Minibinder design against a DUF29 domain-containing protein

The starting design is a 63-residue helical minibinder set against the DUF29 domain-containing protein of Pleurocapsa sp. CCALA 161. All structures and effects on binding described here come from computational prediction, not laboratory measurement.

Target sequence: MEELLELEQCLLTSDIEKAIEITQELIEMSKADILRKIESYLKILLIHLIKQKVENRSTKSGNYSIKESSEQIKKINKRRKASGWYASEEELEEMCASVFGSAIGKASLEIFEGTLSESEIEEKINRKELIAQAIALMEN

Starting binder sequence: MSEYEKEAEEALKELEKENPEAYKGNKEFFDKVKEIEDEEIKDILFELLQAAAERMIEKARKQ

Predicted complex (target, then binder):
Amino acid sequence: MEELLELEQCLLTSDIEKAIEITQELIEMSKADILRKIESYLKILLIHLIKQKVENRSTKSGNYSIKESSEQIKKINKRRKASGWYASEEELEEMCASVFGSAIGKASLEIFEGTLSESEIEEKINRKELIAQAIALMEN
Amino acid sequence: MSEYEKEAEEALKELEKENPEAYKGNKEFFDKVKEIEDEEIKDILFELLQAAAERMIEKARKQ
Repeated sequence: MEELLELEQCLLTSDIEKAIEITQELIEMSKADILRKIESYLKILLIHLIKQKVENRSTKSGNYSIKESSEQIKKINKRRKASGWYASEEELEEMCASVFGSAIGKASLEIFEGTLSESEIEEKINRKELIAQAIALMEN
Repeated sequence: MSEYEKEAEEALKELEKENPEAYKGNKEFFDKVKEIEDEEIKDILFELLQAAAERMIEKARKQ
């Protein structure tokens, strides 16, 4: 918002070099916002994959959350008219790794009505396997 | 070409008639915006450029 007002002032005064600088800043901010939204959905996706693995079952609501989260990530990550993605596969993996602990924490409240500790859940899963599963769900 | 790009281009054509010096700088900015891959940012910037051009045209006509 403040950047848009400053940008407009630069255009009105023909400070084009500054206008371009502010434009680059806006691109970086917009990218960060998109990545934060992707990260939020990645956490939801991981929570449900963890629950499904530890409880060794699928539910209709869990399957819906997995499908919806993966579809939203793909939709948000796709650049509009340019071919490509805001986050690469490698960046998505890094984001999954960064939120995995938080996903275990949330899952620990829900799995078997909160009877398992985070440590017990960690023992029952493989982080790399679940992250790979999440990435595979977002392909295509 | 988006409607925002078209409107911005039209405003620049009018700006050229009223203030050629301001046109020169804003045309350079317009050309840079066209190169942006993020369509949402691109459209926002075209809308802003149009608004700025229209304000400069109005100012020039009243002076």

The binder's second and third helices lie across a hydrophobic helical surface, with binder Phe29 and Leu48 both meeting target Leu7 and Leu11. From the loop between those helices, binder Glu37 forms a salt bridge with Arg79 in a basic target loop. Each trial alters the reference, meaning the best design so far. Residues belong to the binder unless marked as the target's.

Trial 1. Lys6→Glu + Ile44→Tyr is inferior to the starting design by the score. No reliable pose emerges. Lys6 has no steady target contact, whereas Ile44 rests on target Leu4, so the bulky tyrosine is the likelier, though unproven, cause.

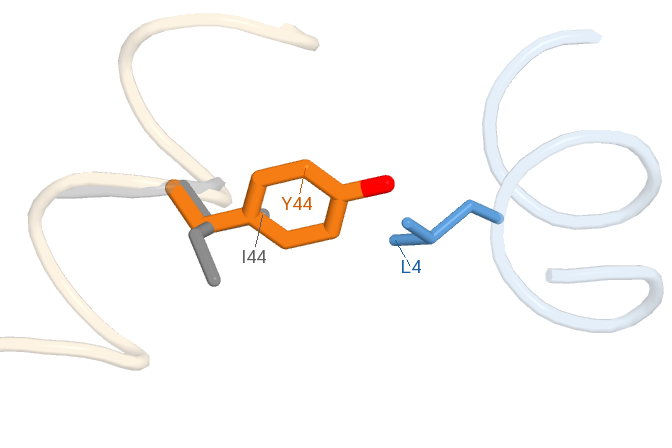
Ile44→Tyr beside target Leu4, with the old side chain gray, the new one orange and the target blue. Here and below, any dashes link polar atoms that lie close in one sampled model; the text follows the consensus of the predictions, so the two can differ.

Trial 2. Ile36→Val + Glu37→Arg + Leu45→Ile scores about level with the reference, which stays. Val36 still meets target Ile27, and Ile45 touches target Leu7 as well as Thr23. Arg37 loses the salt bridge to target Arg79, so either that pairing matters little here or the added packing offsets it.

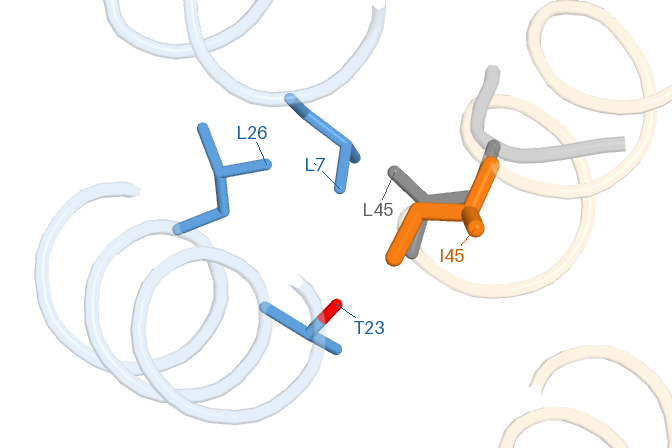
Leu45→Ile with target Leu7, Thr23 and Leu26.

Trial 3. Glu39→Ile + Glu40→Tyr + Leu48→Arg + Met56→Pro is disfavored by the calculation. The binder cannot be placed with confidence. Plausible causes include removing two acids near target Arg80, putting a charge against target Leu7 and Leu11, and introducing proline into the third helix.

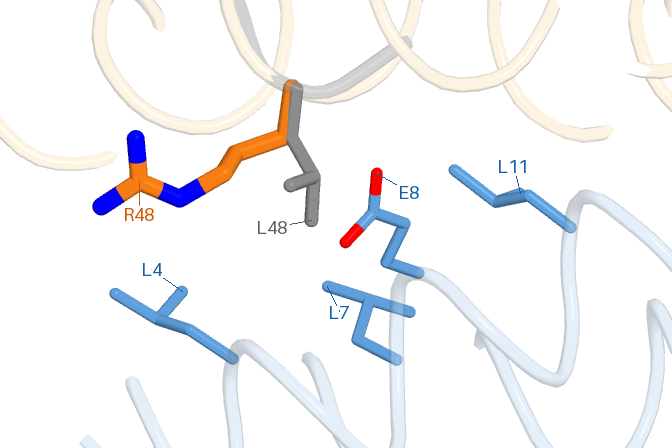
Leu48→Arg with target Leu4, Leu7, Glu8 and Leu11.

Trial 4. Phe29→Asp + Asp38→Tyr + Leu48→Glu is inferior by the score. Its pose is uncertain. Asp38 only grazes the target, but Phe29 and Leu48 cover its leucines, where burying two carboxylates would probably be costly.

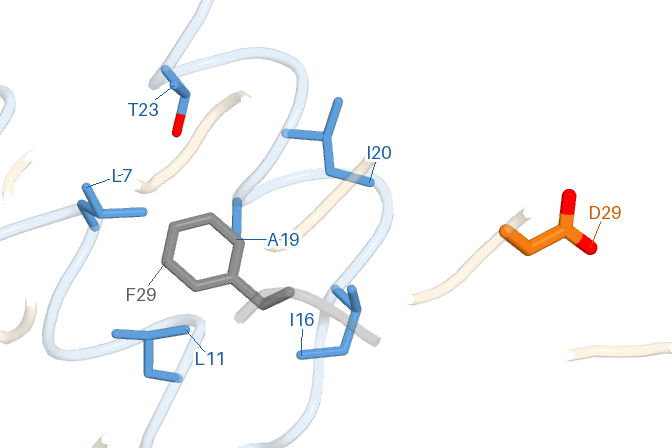
Phe29→Asp with target Leu7, Leu11, Ile16 and Ala19.

Trial 5. Glu37→Asp is favored by the calculation and becomes the reference. Both acids pair with target Arg79, so the contacts do not explain the gain. The shorter side chain may hold its charge in place with less loss of flexibility.

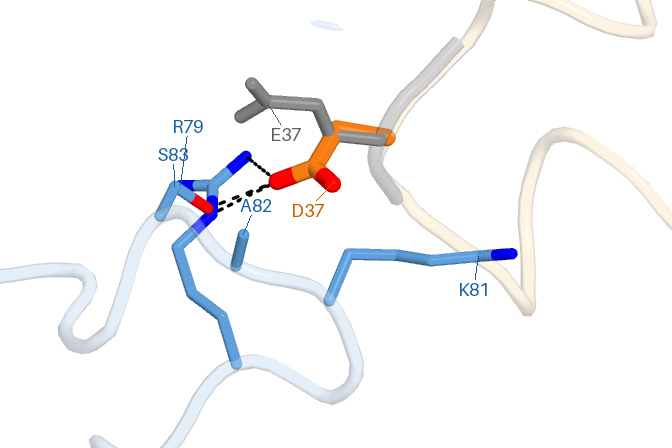
Glu37→Asp with target Arg79, Lys81 and Ala82.

Trial 6. Gly25→Ala + Phe29→Tyr is superior by the score and is carried forward. Ala25 adds a methyl group against target Ser14 and Ile16. Tyr29 keeps most of the ring's hydrophobic contacts and gains a hydrogen bond to target Thr23, while Leu45 loses its packing on that threonine. Either replacement could account for the gain.

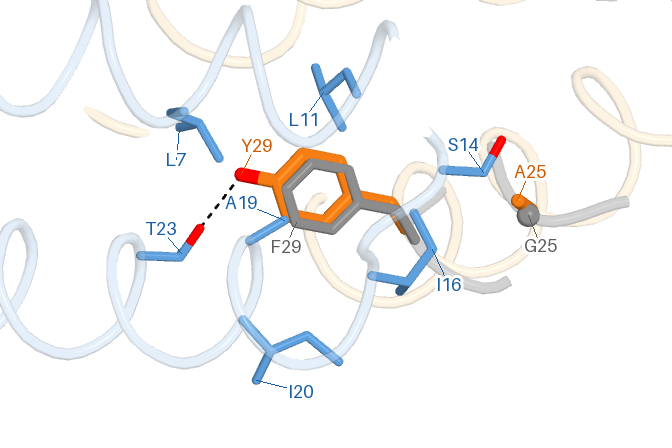
Phe29→Tyr and Gly25→Ala with target Leu11, Ser14, Ile16 and Thr23.

Trial 7. With Lys34→Ala + Ile41→Leu + Lys42→Ala, the calculation favors the variant, making it the reference. Leu41 trades target Ser30 for the more hydrophobic Leu26 and Ile27, and Ala42 removes a positive charge near target Lys81. Asp37 gains hydrogen bonds to the backbone of target Arg80 and Lys81, though Asn26 loses one to target Leu11. Better packing and less repulsion may both contribute.

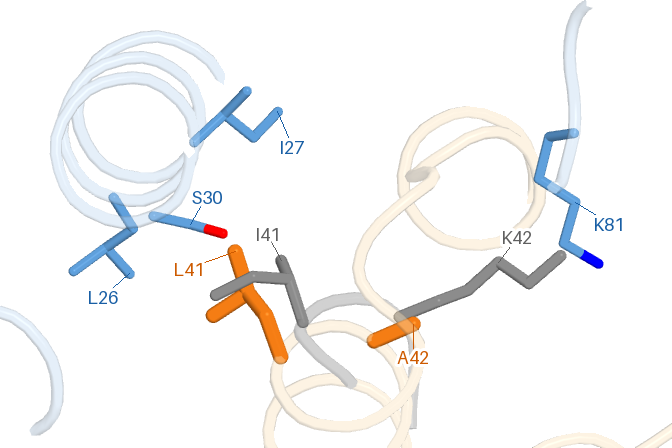
Ile41→Leu and Lys42→Ala with target Leu26, Ile27, Ser30 and Lys81.

Trial 8. Glu28→Asp + Tyr29→Gln + Asp37→Asn is far inferior by the score. No dependable pose remains. The replacements shorten a side chain lying on target Ile16, remove the ring from the hydrophobic patch and neutralize the partner of target Arg79, probably weakening both regions at once.

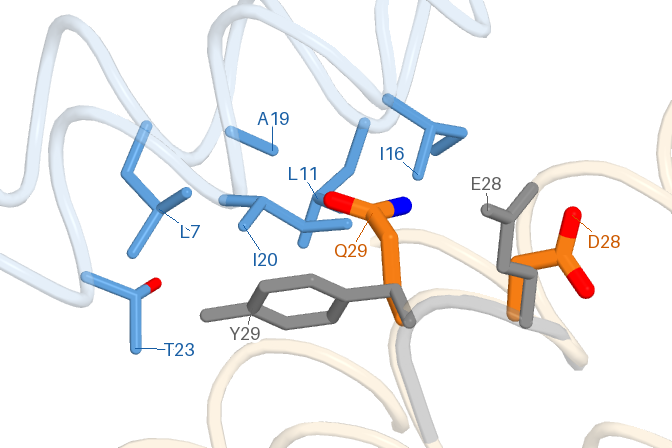
Tyr29→Gln and Glu28→Asp with target Leu7, Leu11, Ile16 and Thr23.

Trial 9. Glu35→Leu + Asp38→Glu + Leu45→Tyr + Leu48→Gly is strongly disfavored by the calculation. The binder's placement is unresolved. Glycine leaves no side chain to cover target Leu7 and Leu11 and tends to destabilize helices. Tyr45 may also crowd the interface, and Glu38 may disturb the hydrogen bond Asp38 makes to target Ser30.

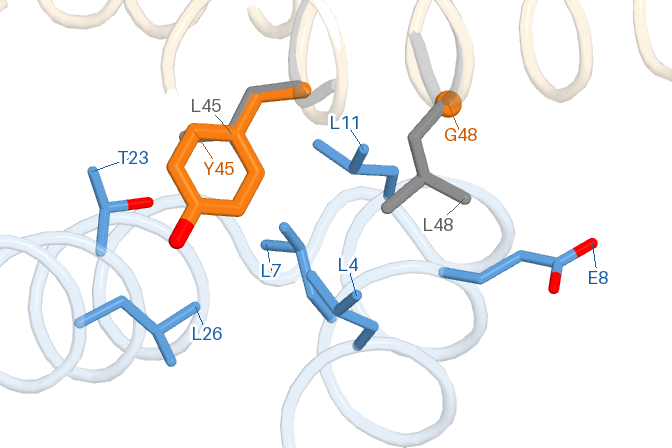
Leu45→Tyr and Leu48→Gly with target Leu7, Leu11, Thr23 and Leu26.

Trial 10. Tyr29→Leu + Lys32→Val + Glu39→Asp + Met56→Ser leaves the score essentially unchanged and is not kept. Leu29 packs against target Ala19, Ile20 and Thr23 without the hydrogen bond, and Asp39 preserves a salt bridge to target Arg80. Val32 only brushes the target, and Ser56 loses target Leu12. The tolerance of these losses suggests that position 29 needs hydrophobic character more than a ring.

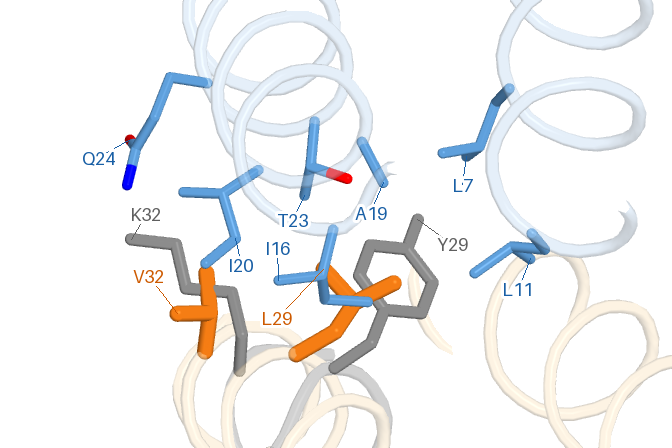
Tyr29→Leu and Lys32→Val with target Ala19, Ile20, Thr23 and Gln24.

Trial 11. Asp38→Asn + Leu45→Arg + Arg55→Trp proves much inferior by the score. The prediction finds no trustworthy pose. Arg45 brings a charge near several target leucines, Trp55 cannot replace the salt bridge to target Glu8, and Asn38 alters the partner of target Ser30. Their effects cannot be separated.

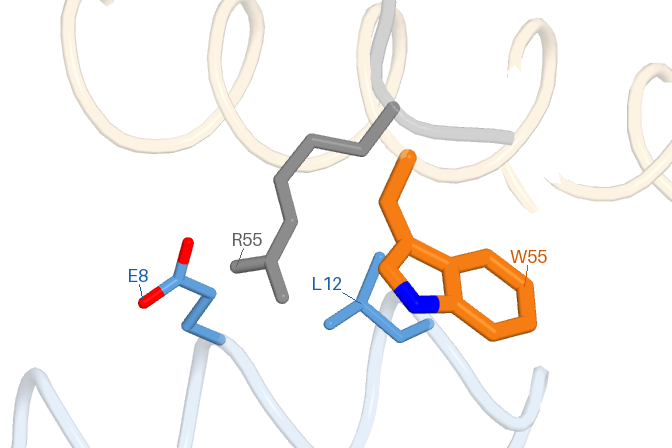
Arg55→Trp with target Glu8 and Leu12.

Trial 12. The calculation heavily disfavors Lys32→Leu + Asp37→Leu + Arg55→Phe. The pose is again uncertain. Leu32 seems a reasonable neighbor for target Ile20, so suspicion falls on losing the Asp37 bonds to the target loop and the Arg55 pairing with target Glu8.

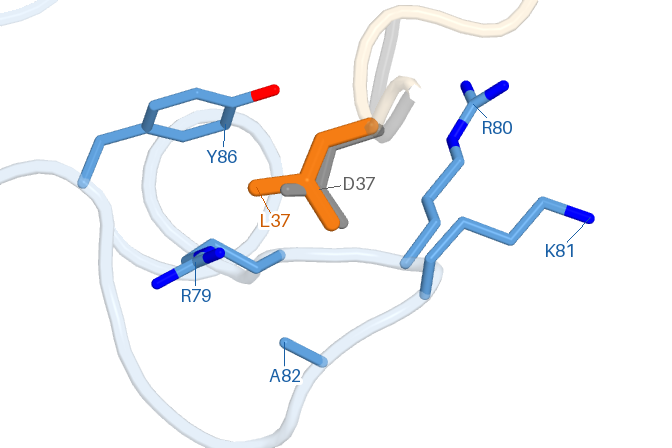
Asp37→Leu with target Arg79, Arg80, Lys81 and Ala82.

Trial 13. Ala34→Leu + Leu45→Ile is about even by the score, so the reference stands. Leu34 merely grazes target Lys81, as alanine does. Ile45 gains packing on target Leu7 while Tyr29 loses it, and contacts with target Ile16 and Leu12 also lapse, suggesting an exchange without net benefit.

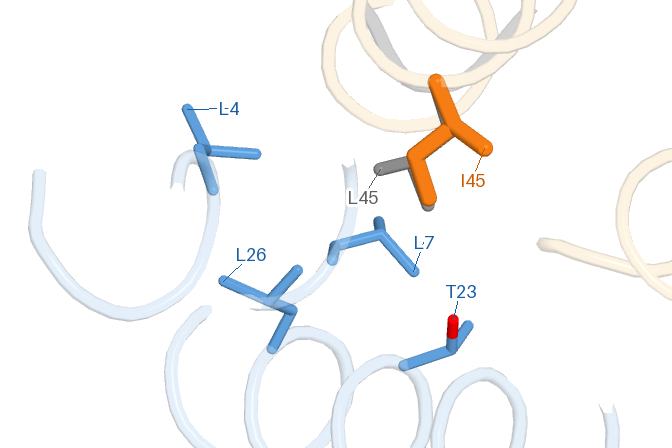
Leu45→Ile with target Leu4, Leu7, Thr23 and Leu26.

Trial 14. Asp37→Ile is disfavored by the calculation. Isoleucine packs against target Arg79 and Tyr86, and the Asp38 backbone gains a hydrogen bond to that tyrosine. However, the salt bridge and the hydrogen bonds to the backbone of target Arg80, Lys81 and Ala82 disappear. This lone replacement suggests that packing cannot substitute for the aspartate's polar network.

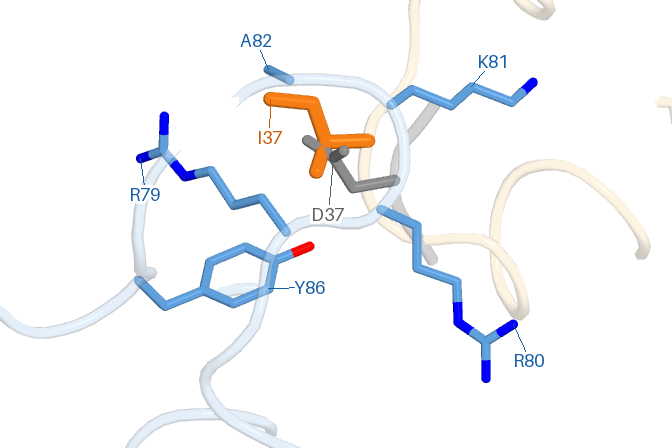
Asp37→Ile with target Arg79, Arg80, Lys81, Ala82 and Tyr86.

Trial 15. Ala25→Gly + Ile36→Val + Glu39→Pro + Leu49→Phe is superior by the score and becomes the reference. Val36 keeps target Ile27 and adds a backbone hydrogen bond to target Arg80. Pro39, at the start of the third helix where proline is often tolerated, still packs on that arginine, whose salt bridge passes to Glu5. Lys32 gains a hydrogen bond to target Gln24. Gly25 and Phe49 make less contact than their predecessors, so the gain may come from the rearrangement around the loop.

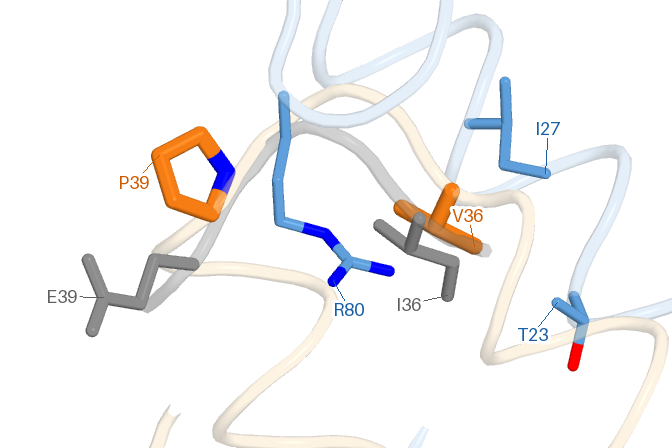
Ile36→Val and Glu39→Pro with target Thr23, Ile27 and Arg80.

Trial 16. Lys32→Val + Ile44→Met + Gln50→Lys is favored by the calculation and is kept. Val32 exchanges the hydrogen bond to target Gln24 for packing on target Ile20. Met44 stays on target Leu4, Lys50 has no steady contact, and Asp37 gains packing on target Ala82. A closer hydrophobic fit is plausible, but no replacement is isolated.

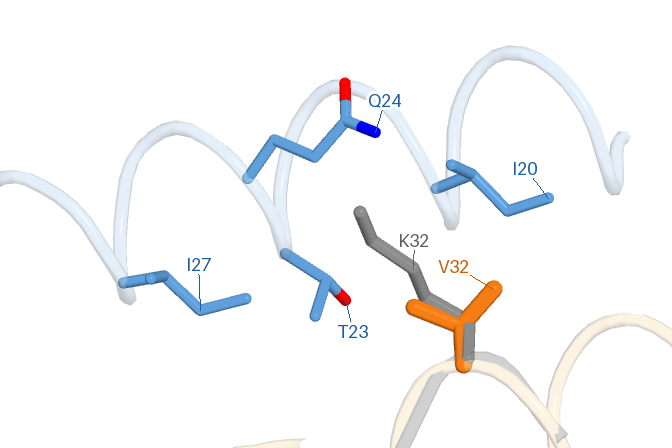
Lys32→Val with target Ile20, Thr23, Gln24 and Ile27.

The trial 16 design is the best overall, far superior to the start by the score, and its predicted interface is confident.

Final binder sequence: MSEYEKEAEEALKELEKENPEAYKGNKEYFDVVAEVDDPELADMLFELFKAAAERMIEKARKQ

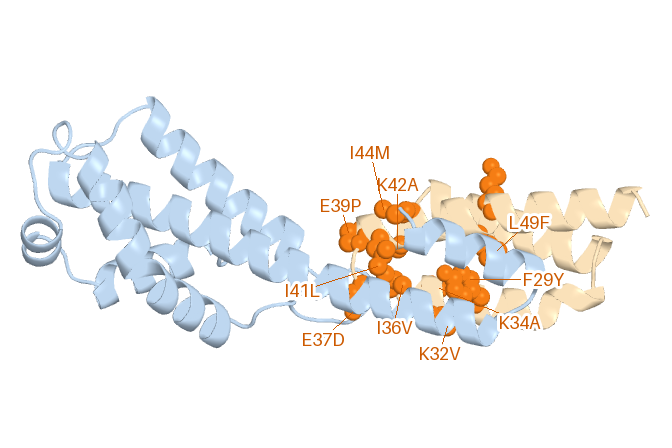
The final complex, with the target pale blue, the binder pale orange and side chains that differ from the start as orange spheres.

The predictions favor hydrophobic cover for the target's helices. Tyrosine at binder position 29 spans target Leu7, Leu11, Ala19 and Ile20 and bonds to Thr23, with leucine tolerated there in one combination. Binder Val32, Val36, Leu41, Met44 and Leu48 extend that cover, while Arg55 pairs with target Glu8.

At the target's basic loop, the predictions favor a short acid. Binder Asp37, which hydrogen-bonds to the loop's backbone, has the clearest support from single replacements. Nearby, binder Ala42 avoids a like charge, Asp38 bonds to target Ser30, and Glu5 and several backbone groups engage target Arg80.

The predictions argue against hydrophobic side chains at binder position 37. On weaker evidence from combined replacements, they also disfavor aspartate or glutamine at 29, charge or glycine at 48, tyrosine at 44, tyrosine or arginine at 45, and aromatic rings at 55.